Target, an acylphosphatase from Alphaproteobacteria: MSKLSRRYFVTGRVQGVGYRYWATTRAKALNLVGWVRNRRDGRVEILAYGEKSDLDSLGQDLHAGPEAAQVDAVEEGPVTPEEAELAAGATKFSQTPTL

Starting antibody Fv, with heavy (HC) and light (LC) chains each numbered sequentially: VH: EVQLVESGGGLVQPGGSLRLSCAASGFTFSSYAMNWVRQAPGKGLEWVSWISKSGRVTYYADSVKGRFTISRDNAKNSLSLQMNSLRDEDTAVYYCARASTKEPSLSFEVWGQGTTVTVSS VL: DIQMTQSPSSVSASVGDRVTITCRASQGIGKLLAWYQQKPGKAPKFLIYAADNLESGVPSRFSGSGSGTDFTLTISSLQPEDFATYYCLQDKRVPWTFGGGTKVEIK

All structures and outcomes here were computed rather than measured, with each design judged at its predicted interface.

## Design 1: HC R56N and P104T

HC R56N replaced an arginine that formed a salt bridge with target Asp72 and hydrogen-bonded to its backbone. HC P104T replaced a proline that rested on target Ala29 and bonded through its backbone to target Arg26.

The pair ranked about level with the start, which remained the current lead. HC Asn56 only grazed Asp72, and HC Thr104 only grazed target Thr25 and Arg26. A new hydrogen bond from the HC Thr101 backbone to target Trp22 may have offset the losses.

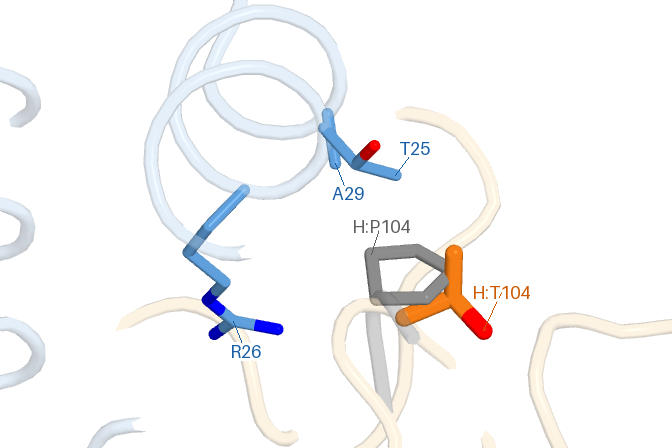
HC P104T, with the old side chain in gray, the new one in orange, and target Thr25, Arg26 and Ala29 in blue. Dashes in these pictures mark polar contacts in a single prediction; the text goes by what most predictions agree on, which may be fewer bonds.

## Design 2: HC L106Q

HC L106Q put a polar amide in place of the CDR-H3 leucine lying against target Arg26 and Asp61. The design ranked far worse and could not be placed on the target with confidence. Leucine probably covered the nonpolar stems of those charged side chains, a role that suits glutamine less well.

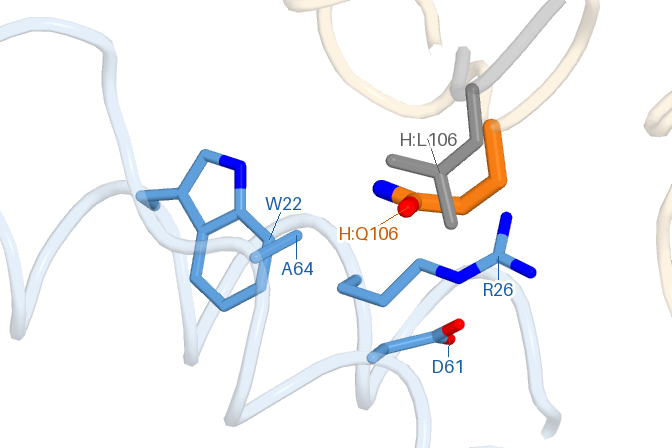
HC L106Q with target Trp22, Arg26, Asp61 and Ala64.

## Design 3: HC A33D

HC A33D changed a CDR-H1 alanine that had no consistent contact with the target. Predicted binding was stronger, and this became the current lead.

HC Asp33 reached target Ala64, while HC Lys53 settled against target Glu67 and lost its hydrogen bond to the target Ala69 backbone. The aspartate formed no salt bridge with the target, so the benefit may have come from filling a small gap.

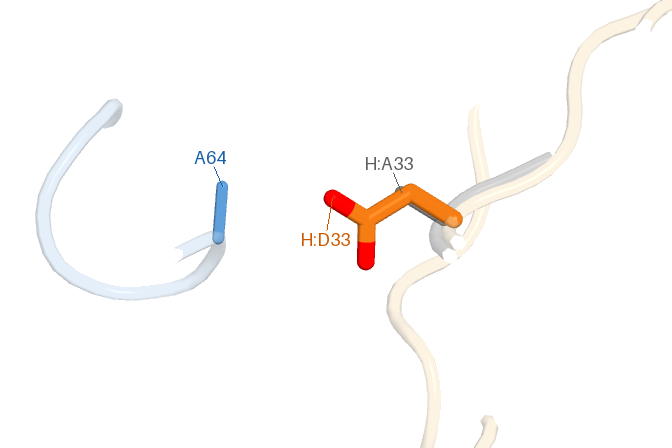
HC A33D with target Ala64.

## Design 4: HC S54K and LC W96Y

HC S54K lengthened a CDR-H2 serine that just brushed target Gln70, and LC W96Y replaced a tryptophan with no lasting target contact. Together they ranked better, and both joined HC A33D in the current lead.

HC Lys54 lay along Gln70 and formed a salt bridge with target Asp72, and HC Lys53 regained its bond to the target Ala69 backbone. LC Tyr96 only skimmed target Asp61. The new charge pair seemed the likelier contributor, but neither mutation was tested alone.

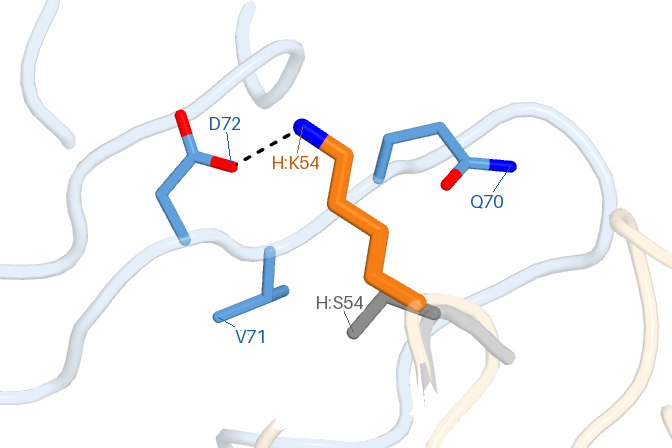
HC S54K with target Gln70, Val71 and Asp72.

## Design 5: LC D91Y

LC D91Y introduced an aromatic ring at a CDR-L3 aspartate whose backbone hydrogen-bonded to target Arg26. The mutation was predicted to be very harmful, and no reliable complex emerged. Although the original bond used the backbone, tyrosine may have crowded the site or removed a negative charge that favored the nearby arginine.

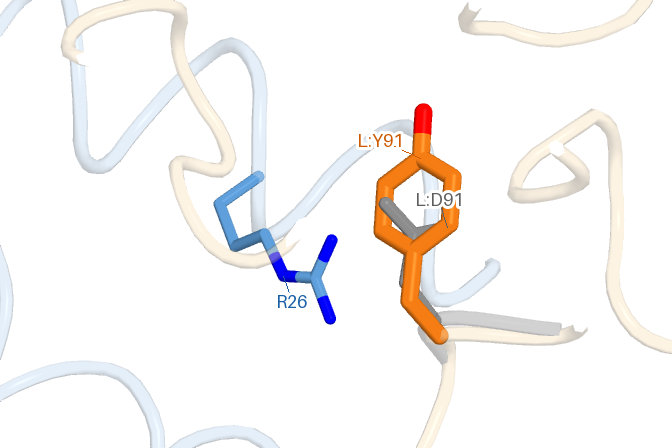
LC D91Y laid onto the earlier design's pose, with target Arg26.

## Design 6: LC L32D

LC L32D placed a carboxylate where a CDR-L1 leucine had touched target Arg26 and Ala29. Predicted binding was much weaker, and the binder's position became uncertain. An acid near an arginine can look attractive, but this helical patch probably needed nonpolar cover, and burying aspartate carries the cost of stripping away its water.

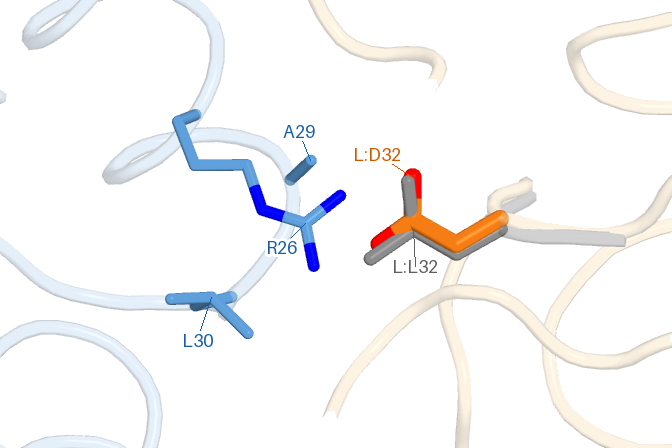
LC L32D laid onto the earlier design's pose, with target Arg26, Ala29 and Leu30.

## Design 7: HC L106P

HC L106P substituted proline for the leucine against target Arg26 and Asp61. It ranked far below the current lead, with no dependable bound arrangement. Proline has less reach and restricts the backbone, so it may have both lost the packing and distorted CDR-H3.

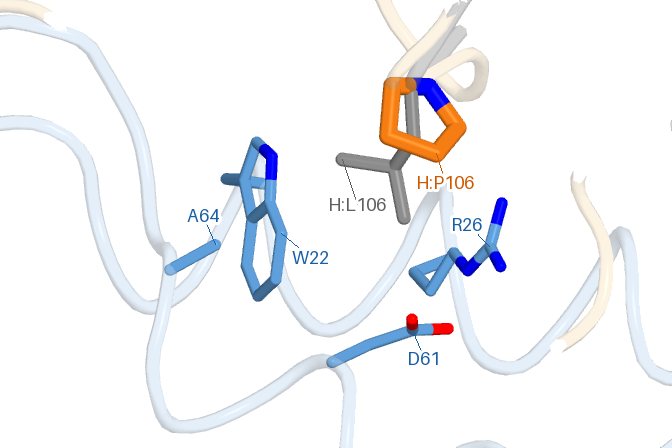
HC L106P with target Trp22, Arg26, Asp61 and Ala64.

## Design 8: LC V94R

LC V94R exchanged a CDR-L3 valine, which scarcely reached target Gln60, for arginine. The mutation was predicted to be helpful and was carried into the current lead.

LC Arg94 hydrogen-bonded to Gln60 and formed a salt bridge with target Asp61, although HC Lys53 lost its bond to the target Ala64 backbone. The long, positive side chain apparently reached polar partners that valine could not use.

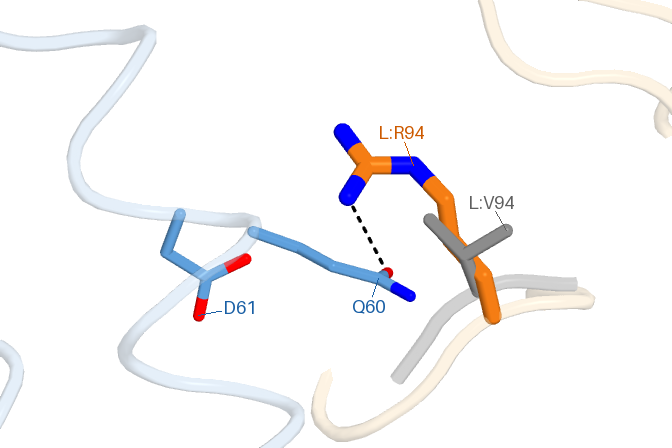
LC V94R with target Gln60 and Asp61.

## Design 9: HC D33Y

HC D33Y enlarged the recently introduced aspartate that touched target Ala64. The result ranked far worse.

HC Tyr33 still touched Ala64, and HC Lys53 recovered its bond to that residue's backbone, so the contacts did not explain the drop. With alanine tolerated and aspartate preferred, the ring may simply have been too large.

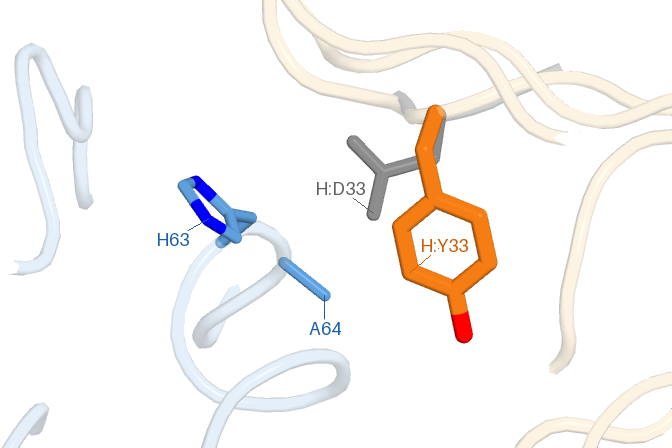
HC D33Y with target His63 and Ala64.

## Design 10: LC L32F and D91N

LC L32F enlarged the leucine on target Arg26 and Ala29, while LC D91N neutralized the aspartate whose backbone bonded to Arg26. Predicted binding weakened sharply.

LC Phe32 kept only Ala29, and LC Asn91 hardly met Arg26. HC Lys53 regained its bond to the target Ala64 backbone, but HC Ser30 lost its bond to target Gln70, and HC Tyr32 and Asp33 lost their packing on target Glu67 and Ala64, respectively. A disturbance around Arg26 may have shifted the whole binder, though neither mutation could be blamed separately.

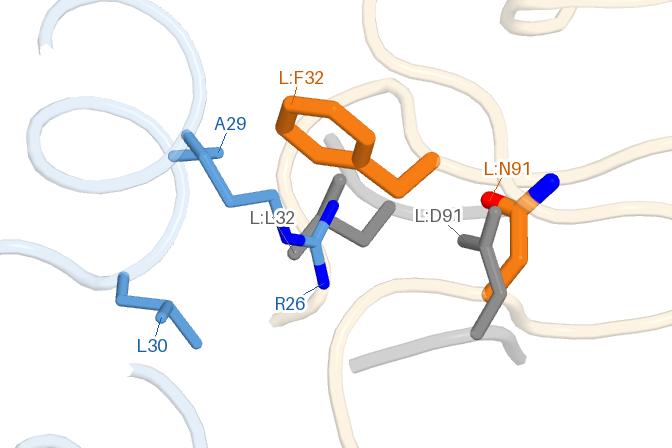
LC L32F and D91N with target Arg26, Ala29 and Leu30.

## Design 11: HC L106Y

HC L106Y brought a large aromatic side chain to the leucine's site on target Arg26 and Asp61. This was predicted to be strongly harmful.

HC Tyr106 lay against target Trp22 and Ala64 instead. HC Lys53 also rearranged, gaining target Ala64 and Glu67 but losing target Ala69. The ring probably did not fit the leucine's space, and its new contacts seemed a poor substitute.

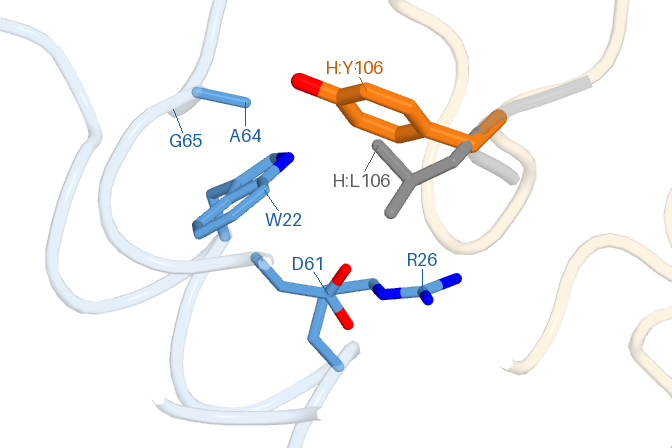
HC L106Y with target Trp22, Arg26, Asp61, Ala64 and Gly65.

## Design 12: HC P104G and LC D91V

HC P104G removed a proline ring that by now sat on target Thr25 and Ala29, and LC D91V made the aspartate position nonpolar. Both old residues bonded to target Arg26 through their backbones. The design ranked worse.

Both backbone bonds survived, but the proline's packing vanished and HC Glu103 left target Tyr21 and Thr25. New contacts of HC Thr101 with target Pro66 and HC Leu106 with target Trp22 apparently did not compensate. Glycine may have loosened the loop, though the lost LC charge could also have mattered.

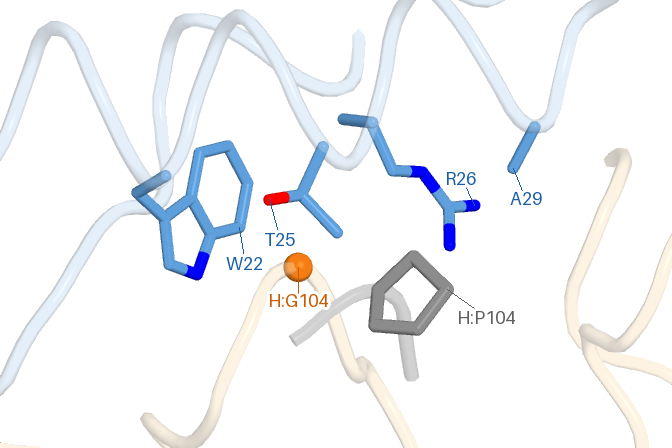
HC P104G with target Trp22, Thr25, Arg26 and Ala29.

## Design 13: HC V57S and L106K

HC V57S altered a valine touching target His63, and HC L106K placed a positive charge where leucine met target Arg26 and Asp61. Predicted binding was weaker than for the current lead.

HC Ser57 stayed on His63 and added a hydrogen bond. HC Lys106 preserved the leucine's packing and formed a salt bridge with Asp61, but its charge lay close to Arg26. HC Lys53 gained contacts, while HC Ser30 and Tyr32 lost theirs with target Gln70 and Glu67. Repulsion from Arg26 was a plausible cause, although the two mutations were not separated.

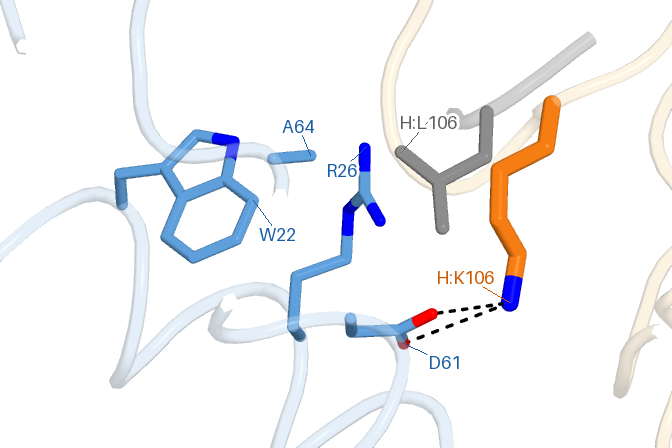
HC L106K with target Trp22, Arg26, Asp61 and Ala64.

## Design 14: HC R56Y

HC R56Y replaced the arginine that formed a salt bridge with target Asp72. The mutation was predicted to be harmless but offered no clear gain, so the current lead stood. HC Tyr56 leaned against Asp72 without the charge pairing, suggesting that this salt bridge contributed little.

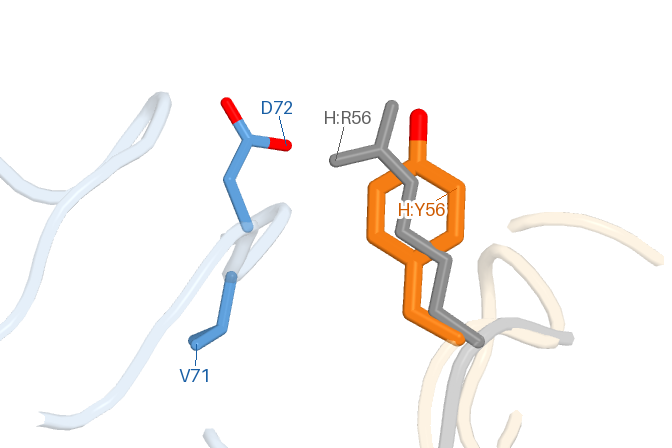
HC R56Y with target Val71 and Asp72.

## Design 15: HC R56T

HC R56T put a short polar side chain in place of the same arginine paired with target Asp72. The ranking hardly moved, and the mutation was not kept.

HC Thr56 made no persistent target contact. HC Lys54 may have been enough to engage Asp72, but design 1 had tolerated losing the arginine before that lysine was present, so the position was more likely peripheral throughout.

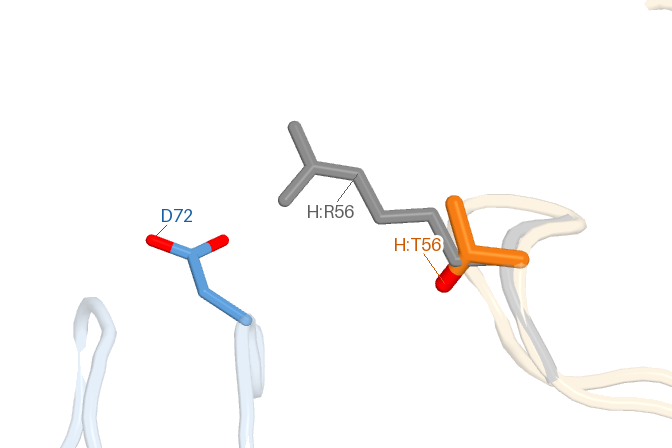
HC R56T with target Asp72.

## The final design

Design 8 was the best overall, carrying HC A33D and S54K with LC V94R and W96Y. It ranked far better than the start, and its interface was predicted with confidence.

Final sequence: VH: EVQLVESGGGLVQPGGSLRLSCAASGFTFSSYDMNWVRQAPGKGLEWVSWISKKGRVTYYADSVKGRFTISRDNAKNSLSLQMNSLRDEDTAVYYCARASTKEPSLSFEVWGQGTTVTVSS VL: DIQMTQSPSSVSASVGDRVTITCRASQGIGKLLAWYQQKPGKAPKFLIYAADNLESGVPSRFSGSGSGTDFTLTISSLQPEDFATYYCLQDKRRPYTFGGGTKVEIK

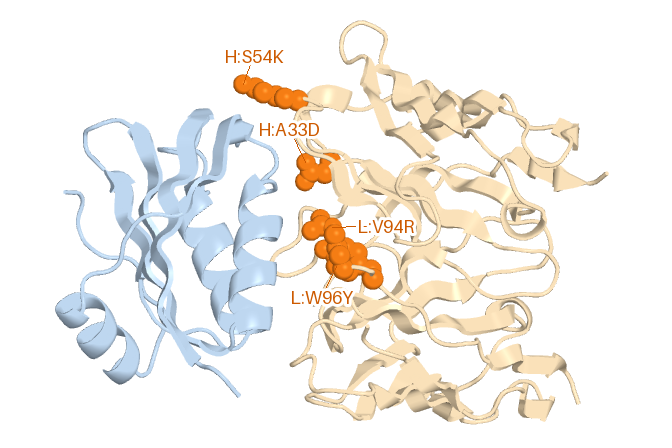
The whole final complex, with the target in pale blue, the binder in pale orange and the side chains that differ from the start as orange spheres.

## What this target wants

The predictions favored a close fit around target Arg26 and Ala29, with leucines at HC 106 and LC 32 and backbone hydrogen bonds from HC Pro104 and LC Asp91. Every design that changed either leucine or LC Asp91 ranked worse, though some carried a second mutation. Aromatic rings at those three positions, an acid at LC 32, and proline or polar side chains at HC 106 looked best avoided.

Predicted gains came where the starting side chains made little or no contact. The rankings favored a compact aspartate over alanine or tyrosine at HC 33, beside target Ala64. They also favored long, positive side chains facing target acids: LC Arg94 at Asp61, and HC Lys54, tested only alongside LC Tyr96, at Asp72. HC 56 accepted varied chemistry. Overall, the predictions favored reaching those acids while preserving the packing on target Arg26 and keeping added positive charge away from it.